# Single and combined replacements in a minibinder against an Lrp/AsnC regulator

The target was an Lrp/AsnC family transcriptional regulator from Mycetohabitans.

Target sequence: MELAEAIRLSPAQTLRRHRRLEELGLIKRYEARLNAPQLGIGVVAFIHVTVERGHIHNMARFRELVAELAQIQECFSVTGDIDYVLKVVARDLKALSAFLLDTLQIPGVSKVRSSVCLDEIKCTSALPLEL

Starting binder sequence: DDEFARAIEFDIDFRGSKDEQEEAARKFLQALMEVYDEARERGASPERLRSLASMIENYEEWIDERFGGEEEEEEQ

Computed backbone of the complex, before any changes:
């Protein structure tokens, strides 16, 4: 079910329910969805990071990089053979490769694998309201 | 576009030498060239082919810049 079809409310009722959601803390923030190519962002990649066994304390620097660098759009700790997945944007492949070799080559990171996105099939931040 | 939704990978082992890093970059370049060849065979738009060709050219140039000056890396 799409959200717009679930809302049979007047503009005033919609505004009151929206404010209610904000008061309950269910809406964390608002973000605009920007046109990346027109802003000079030509590459999106998912980067799989492997951490050296026994160097778990080196993750503080990694977490600082994640927090500092706007080009790192998402970072998740994951299960399996890799430790983290990043979503990274860059101007071009040259900039992406320099980022991998110059920025992510820090103590504790043993290996990176970058999967460059060729096509965006779907990208949404909208949560489904009825599961 | 043109149905080429296959990810290509740049796989770097930081425990490896600079020569191994160059090899990984050149394998990635080769994969890009294969994507271009496949797109051309499948009739991709001229705009898509031009974009891929530009990407390949810029990346090859970067590899040469990054790894082509072997003498300078031994400056210790």
């Amino acid at each position: 079910m799409e959200l717009a079809e679930a809302i049979r409310l007047s503009p005033a009722q919609t505004l009151r329910r929206h404010r209610r959601l904000e008061e309950l803390g269910l809406i964390k923030r608002y973000e605009a969805r920007l046109n990346a190519p027109q802003l000079g962002i030509g590459v999106v990649a998912f980067i799989h990071v492997t951490v050296e066994r026994g160097h778990i304390h080196n993750m503080a620097r990694f977490r600082e990089l994640v927090a500092e660098l706007a080009q790192i759009q998402e970072c998740f700790s994951v299960t399996g053979d890799i430790d983290y997945v990043l979503k990274v944007v860059a101007r071009d492949l040259k900039a992406l490769s320099a980022f991998l070799l110059d920025t992510l080559q820090i103590p504790g990171v043993s290996k990176v694998r970058s999967s460059v996105c060729l096509d965006e099939i779907k990208c949404t931040s909208a949560l489904p309201l009825e599961l | 576009d043109d149905e080429f939704a296959r990810a290509i990978e740049f796989d770097i082992d930081f425990r490896g030498s600079k020569d191994e890093q160059e090899e990984a970059a050149r394998k990635f370049l080769q994969a890009l060239m294969e994507v271009y060849d496949e797109a051309r065979e499948r009739g991709a738009s001229p705009e898509r082919l031009r974009s891929l060709a530009s990407m390949i050219e810029n990346y090859e140039e970067w590899i040469d810049e990054r790894f082509g000056g072997e003498e300078e890396e031994e400056e210790q």

All structures and outcomes described here were computed predictions, and none came from an experiment.

## D11E

The first mutant lengthened an acidic side chain in the binder's strand. The starting design had no reliably modelled pose, so D11 had no assignable partners. Predicted binding was essentially unchanged. The pose stayed uncertain, and the starting sequence remained the working design.

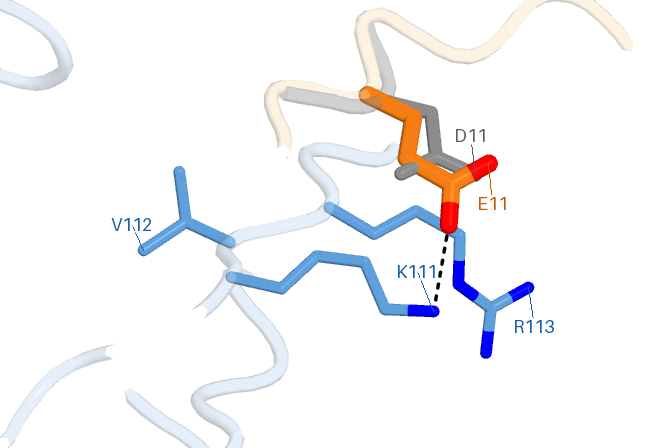
D11E near target K111, V112 and R113, with the old side chain gray, the new one orange and target residues blue. Each close-up shows one of several predicted models, with close polar atoms joined by dashes; the text follows the consensus of the predictions, so the two can differ.

## Q21K

Q21 in binder helix 2, also without defined contacts, became a positively charged lysine. Predicted affinity stayed about level. No dependable pose emerged, and the replacement was dropped.

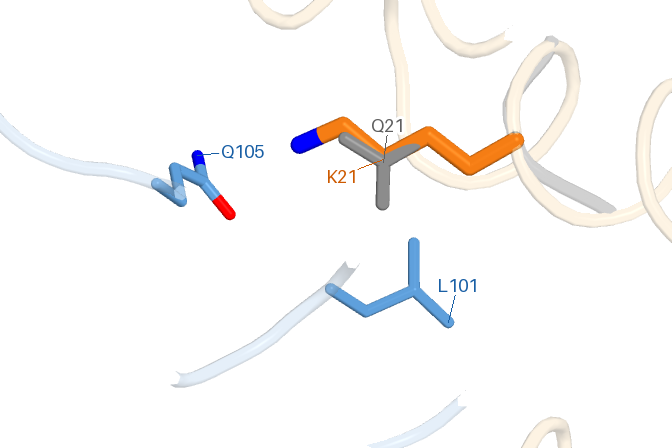
Q21K with target L101 and Q105.

## D1E

The binder's N-terminal D1, whose placement against the target was unknown, was lengthened to glutamate. The predicted effect was neutral. Docking remained unresolved, and D1 was retained.

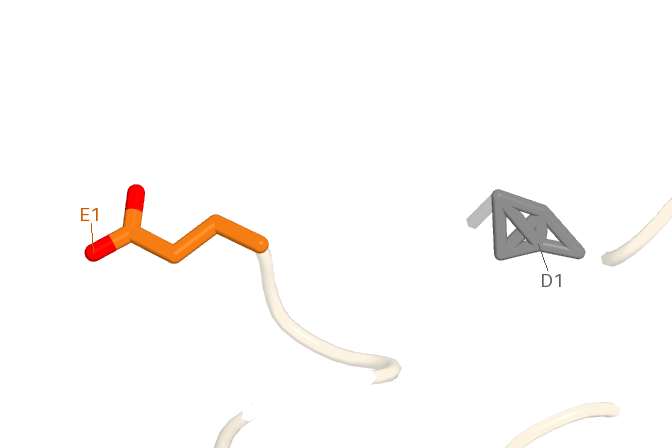
D1E, with the old binder laid onto the new pose and no target residue close enough to draw.

## D1Q

The same unplaced aspartate was next exchanged for uncharged glutamine. Predicted binding hardly moved, and the mutant was set aside. Neither keeping nor removing this side-chain charge had settled the pose.

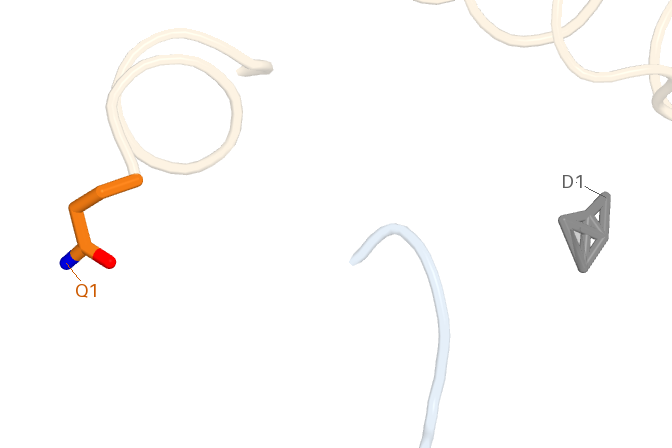
D1Q, with the old binder superimposed on the new pose and no target residue in range.

## Y59Q

Y59 in binder helix 3, an aromatic residue with no assignable contacts, became a smaller glutamine. Predicted binding was greatly improved, and this mutant became the working design. The binder now took a defined pose, with Q59 hydrogen-bonded to S97 on a target helix. Glutamine probably fitted against that helix where the bulky ring could not, although the lack of an earlier pose prevented a direct comparison.

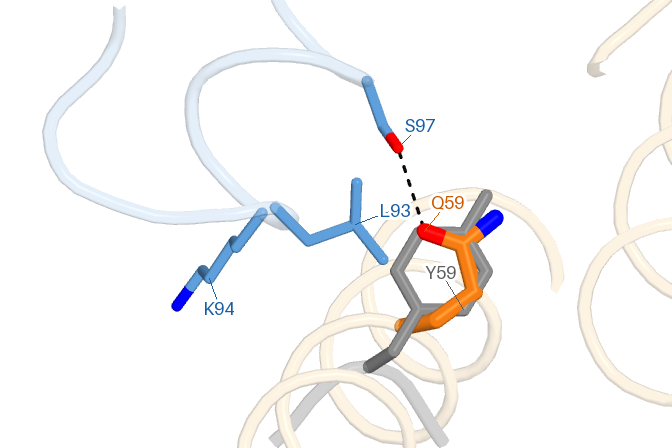
Y59Q with target L93, K94 and S97.

## E3L + L52F + E61S

Binder E3 in helix 1 had no persistent target contact, while L52 and E61 in helix 3 grazed target L118 and K94, respectively. With all three replaced, predicted affinity was lower, and none was kept. F52 packed against L118, L3 stayed free, and S61 still grazed K94. Binder R48 gained a salt bridge to target D119, and binder N58 a hydrogen bond to the K94 backbone. These gains did not explain the decline, which could not be traced to one replacement.

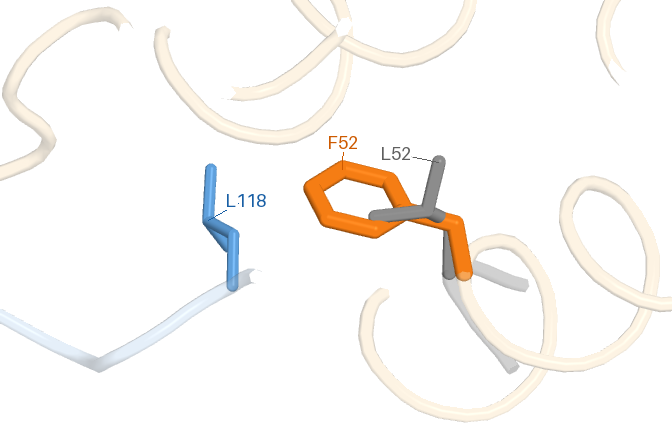
L52F with target L118.

## E65D

E65 in binder helix 3, which formed a salt bridge with target K94, was shortened to aspartate. This left predicted binding about the same, and E65 stayed. D65 preserved the bridge, suggesting that either acid could reach the flexible lysine. Elsewhere, binder D11 gained a salt bridge to target R113, and binder R48 lost a hydrogen bond to the backbone of target L118.

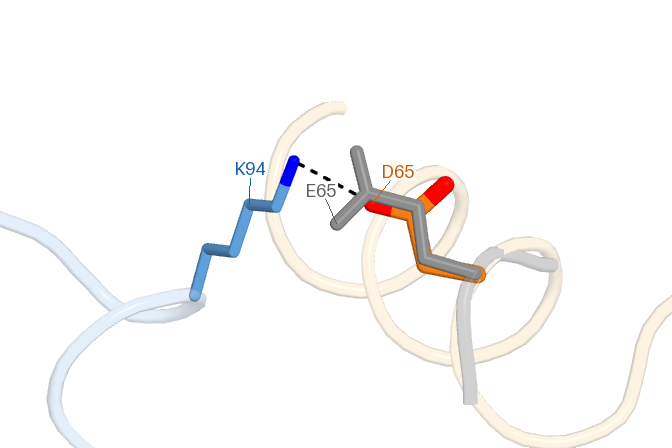
E65D with target K94.

## M55D

M55 in binder helix 3 rested against target L93 and was changed to aspartate. The predicted effect was negative, so methionine was retained. D55 still met L93, but neighboring contacts shifted: binder I8 and L32 gained packing, while N58 and R66 lost theirs against target D92 and L101. Burying a charge against leucine probably carried a desolvation cost.

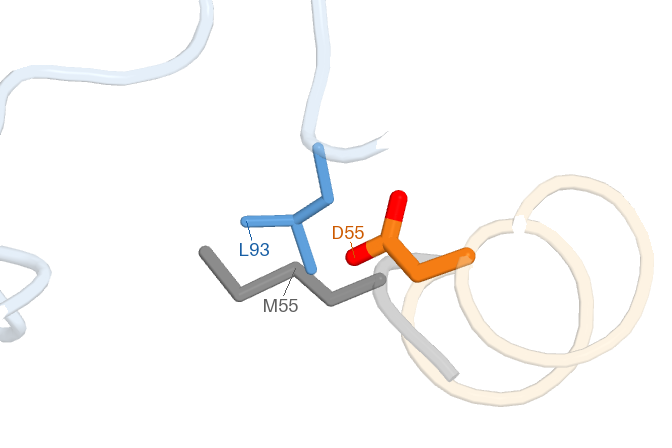
M55D with target L93.

## W62F

W62 in binder helix 3, which lay against target K94, S97 and L101, became phenylalanine. Predicted affinity was higher, and W62F joined Y59Q in the working design. F62 kept those partners and added target A98, while binder M55 reached target V116. The smaller ring may have let the helices sit together more snugly.

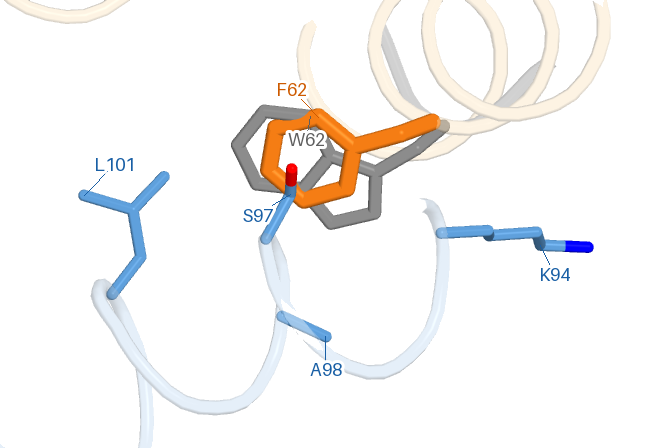
W62F with target K94, S97, A98 and L101.

## I8V + M55L + N58G

Binder I8 in helix 1 touched target L118. In helix 3, M55 contacted target L93, V116 and L118, while N58 lay against target D92, L93 and K94 and hydrogen-bonded to the L93 backbone. Together, the replacements improved predicted binding, and all three were carried forward.

V8 made no lasting contact, L55 kept L93 and V116, and G58 only brushed L93 and K94. Binder Q59 gained packing against L93. Trimming side chains may have allowed helix 3 to seat better despite the lost contacts, but no mutant isolated the cause.

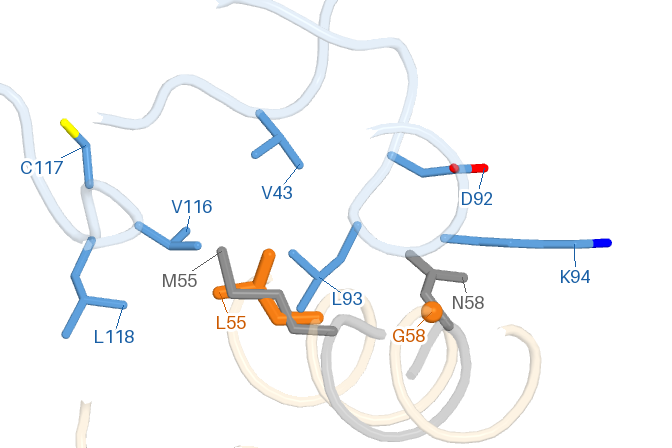
M55L and N58G with target V43, D92, L93, K94, V116, C117 and L118.

## A7S

A7 in binder helix 1, which had no consistent target partner, became serine. Predicted affinity was little altered, and alanine was kept. S7 did not engage the target either, which likely accounted for the tolerance.

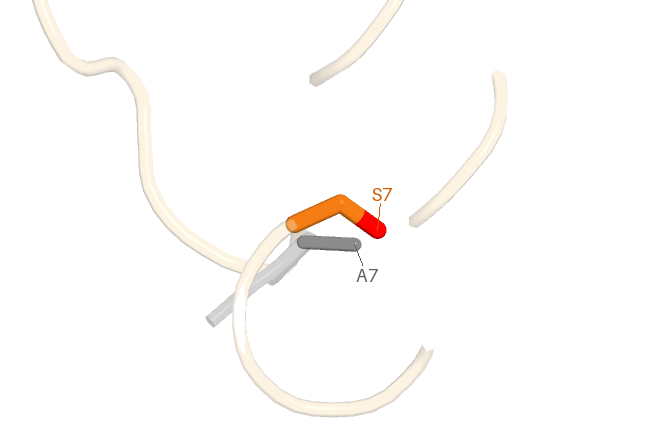
A7S, with no target residue near enough to draw.

## F10I

F10 in the binder's strand, replaced here by isoleucine, had packed against target S97 and L100 and shared a backbone hydrogen bond with S114. Predicted binding was sharply reduced, and the mutant was discarded. I10 kept the hydrogen bond but packed against S114 instead of the helix residues. The shorter, branched side chain apparently could not span the gap to the target helix.

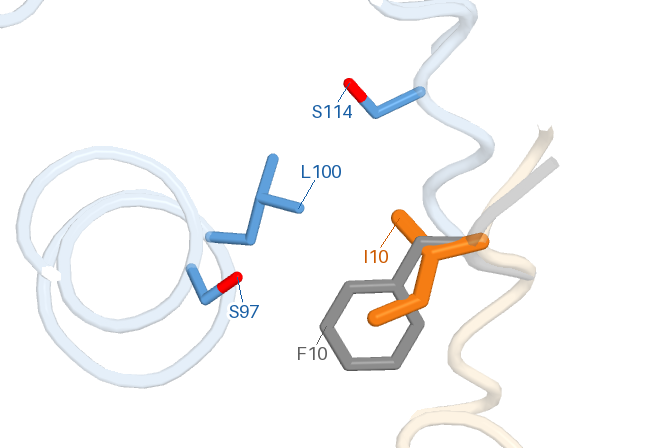
F10I with target S97, L100 and S114.

## G16M

G16, a binder loop residue without stable target contacts, became methionine. The predicted effect was negligible, and glycine stayed. M16 found no partner, so its added hydrophobic surface presumably went unused. Binder I12 and R15 lost packing against target L100 and S110, respectively, at no evident cost.

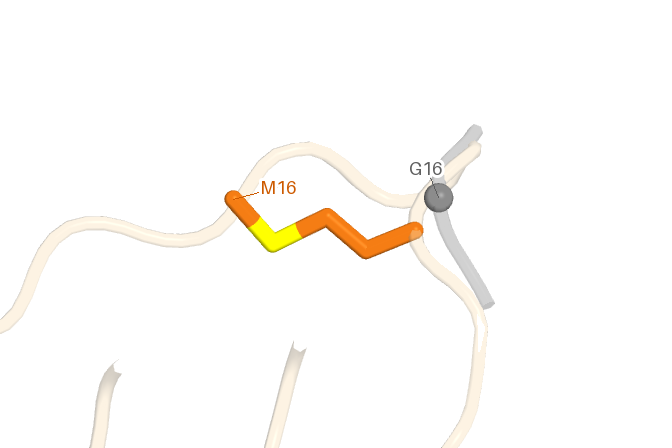
G16M, with no target residue within drawing distance.

## D11L + I12N + E61D

In the binder's strand, D11 lay against target R113, while I12 contacted target L100, L101 and V112 and paired with the V112 backbone. E61 in helix 3 skimmed target K94. The triple mutant had far lower predicted affinity and was not adopted. It no longer held a reliable pose. Placing polar asparagine among I12's hydrophobic partners was a plausible cause, although the other replacements may have contributed.

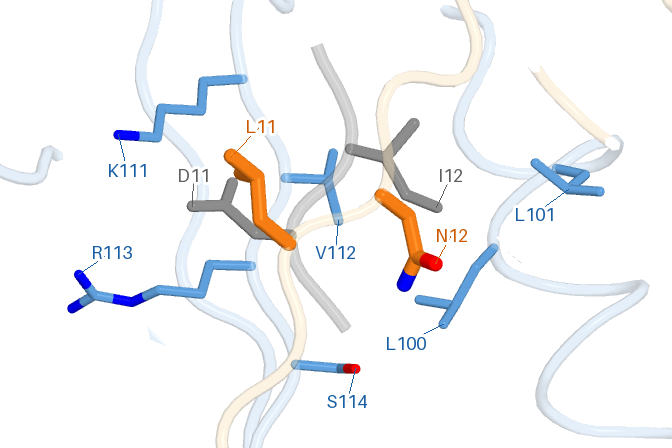
I12N and D11L with target L100, L101, K111, V112, R113 and S114.

## F14A

F14, in the loop after the binder's strand, was cut back to alanine. It had contacted target L101, L104, Q105, V109, S110 and V112, with a backbone hydrogen bond to S110. Predicted binding was reduced, and F14 was retained.

A14 kept the hydrogen bond but touched only V109 and S110, and binder I12 and D13 lost packing against target V112 and K111. Binder Q21 reached L101, and D11 traded packing for a salt bridge with target R113. These gains apparently could not make up for the ring's coverage of a largely hydrophobic patch.

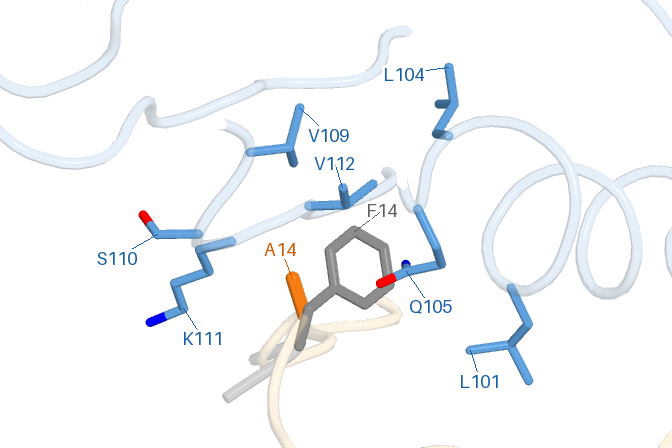
F14A with target L101, L104, Q105, V109, S110, K111 and V112.

## D13M

D13 in the binder's strand, which rested against target K111, became methionine. The predicted effect was strongly negative, leaving the working design as it was. M13 made only glancing contact with target S110, and binder R15 lost its packing there, although binder D11 gained salt bridges to target K111 and R113. Aspartate may have better suited this basic surface, but the contacts did not fully explain so large a drop.

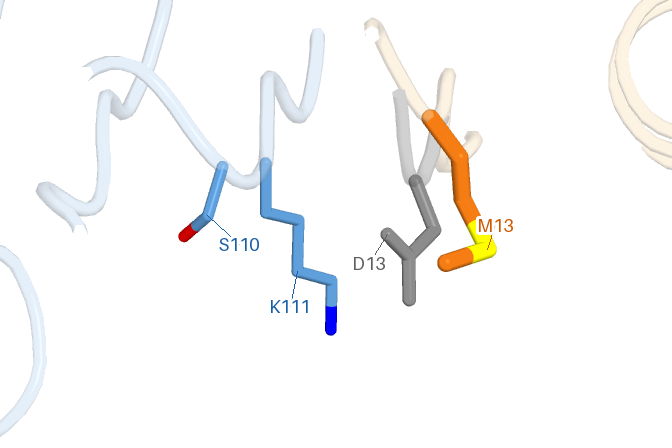
D13M with target S110 and K111.

## The resulting design and the target's preferences

The best design carried I8V + M55L + N58G + Q59 in place of Y59 + W62F, with a confidently modelled interface and far higher predicted affinity than the start.

Final binder sequence: DDEFARAVEFDIDFRGSKDEQEEAARKFLQALMEVYDEARERGASPERLRSLASLIEGQEEFIDERFGGEEEEEEQ

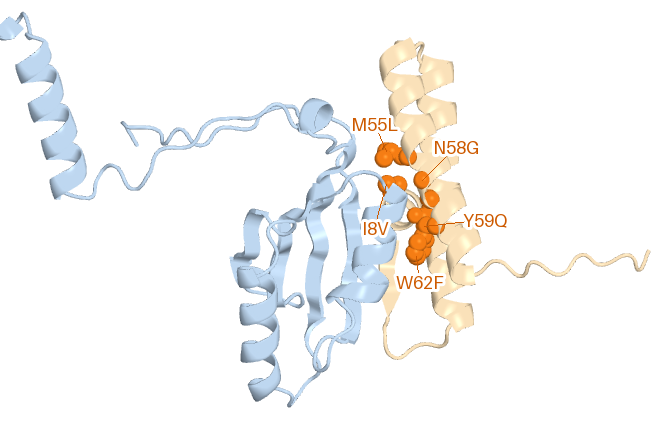
The final complex, with the target pale blue, the binder pale orange and side chains that differ from the start as orange spheres.

The predictions favored a binder strand paired with the target's, with binder positions 10, 12 and 14 hydrogen-bonded to the backbones of target S114, V112 and S110. Phenylalanines at 10 and 14 and isoleucine at 12 covered the hydrophobic surface around target L100, L101 and L104. The intervening acids, binder E9, D11 and D13, faced target R113 and K111.

In binder helix 3, the predictions favored a nonpolar residue at 55, which joined binder F28 against target L93 and V116. They also preferred glutamine to tyrosine at 59 and phenylalanine to tryptophan at 62. Either acid served at 65 opposite target K94, while binder R66 paired with target D102.

The changes to avoid, according to the predictions, were shrinking F10 or F14, placing an acid at 55, exchanging D13 for methionine and probably making position 12 polar. Extra salt bridges elsewhere did not rescue mutants that disturbed these sites.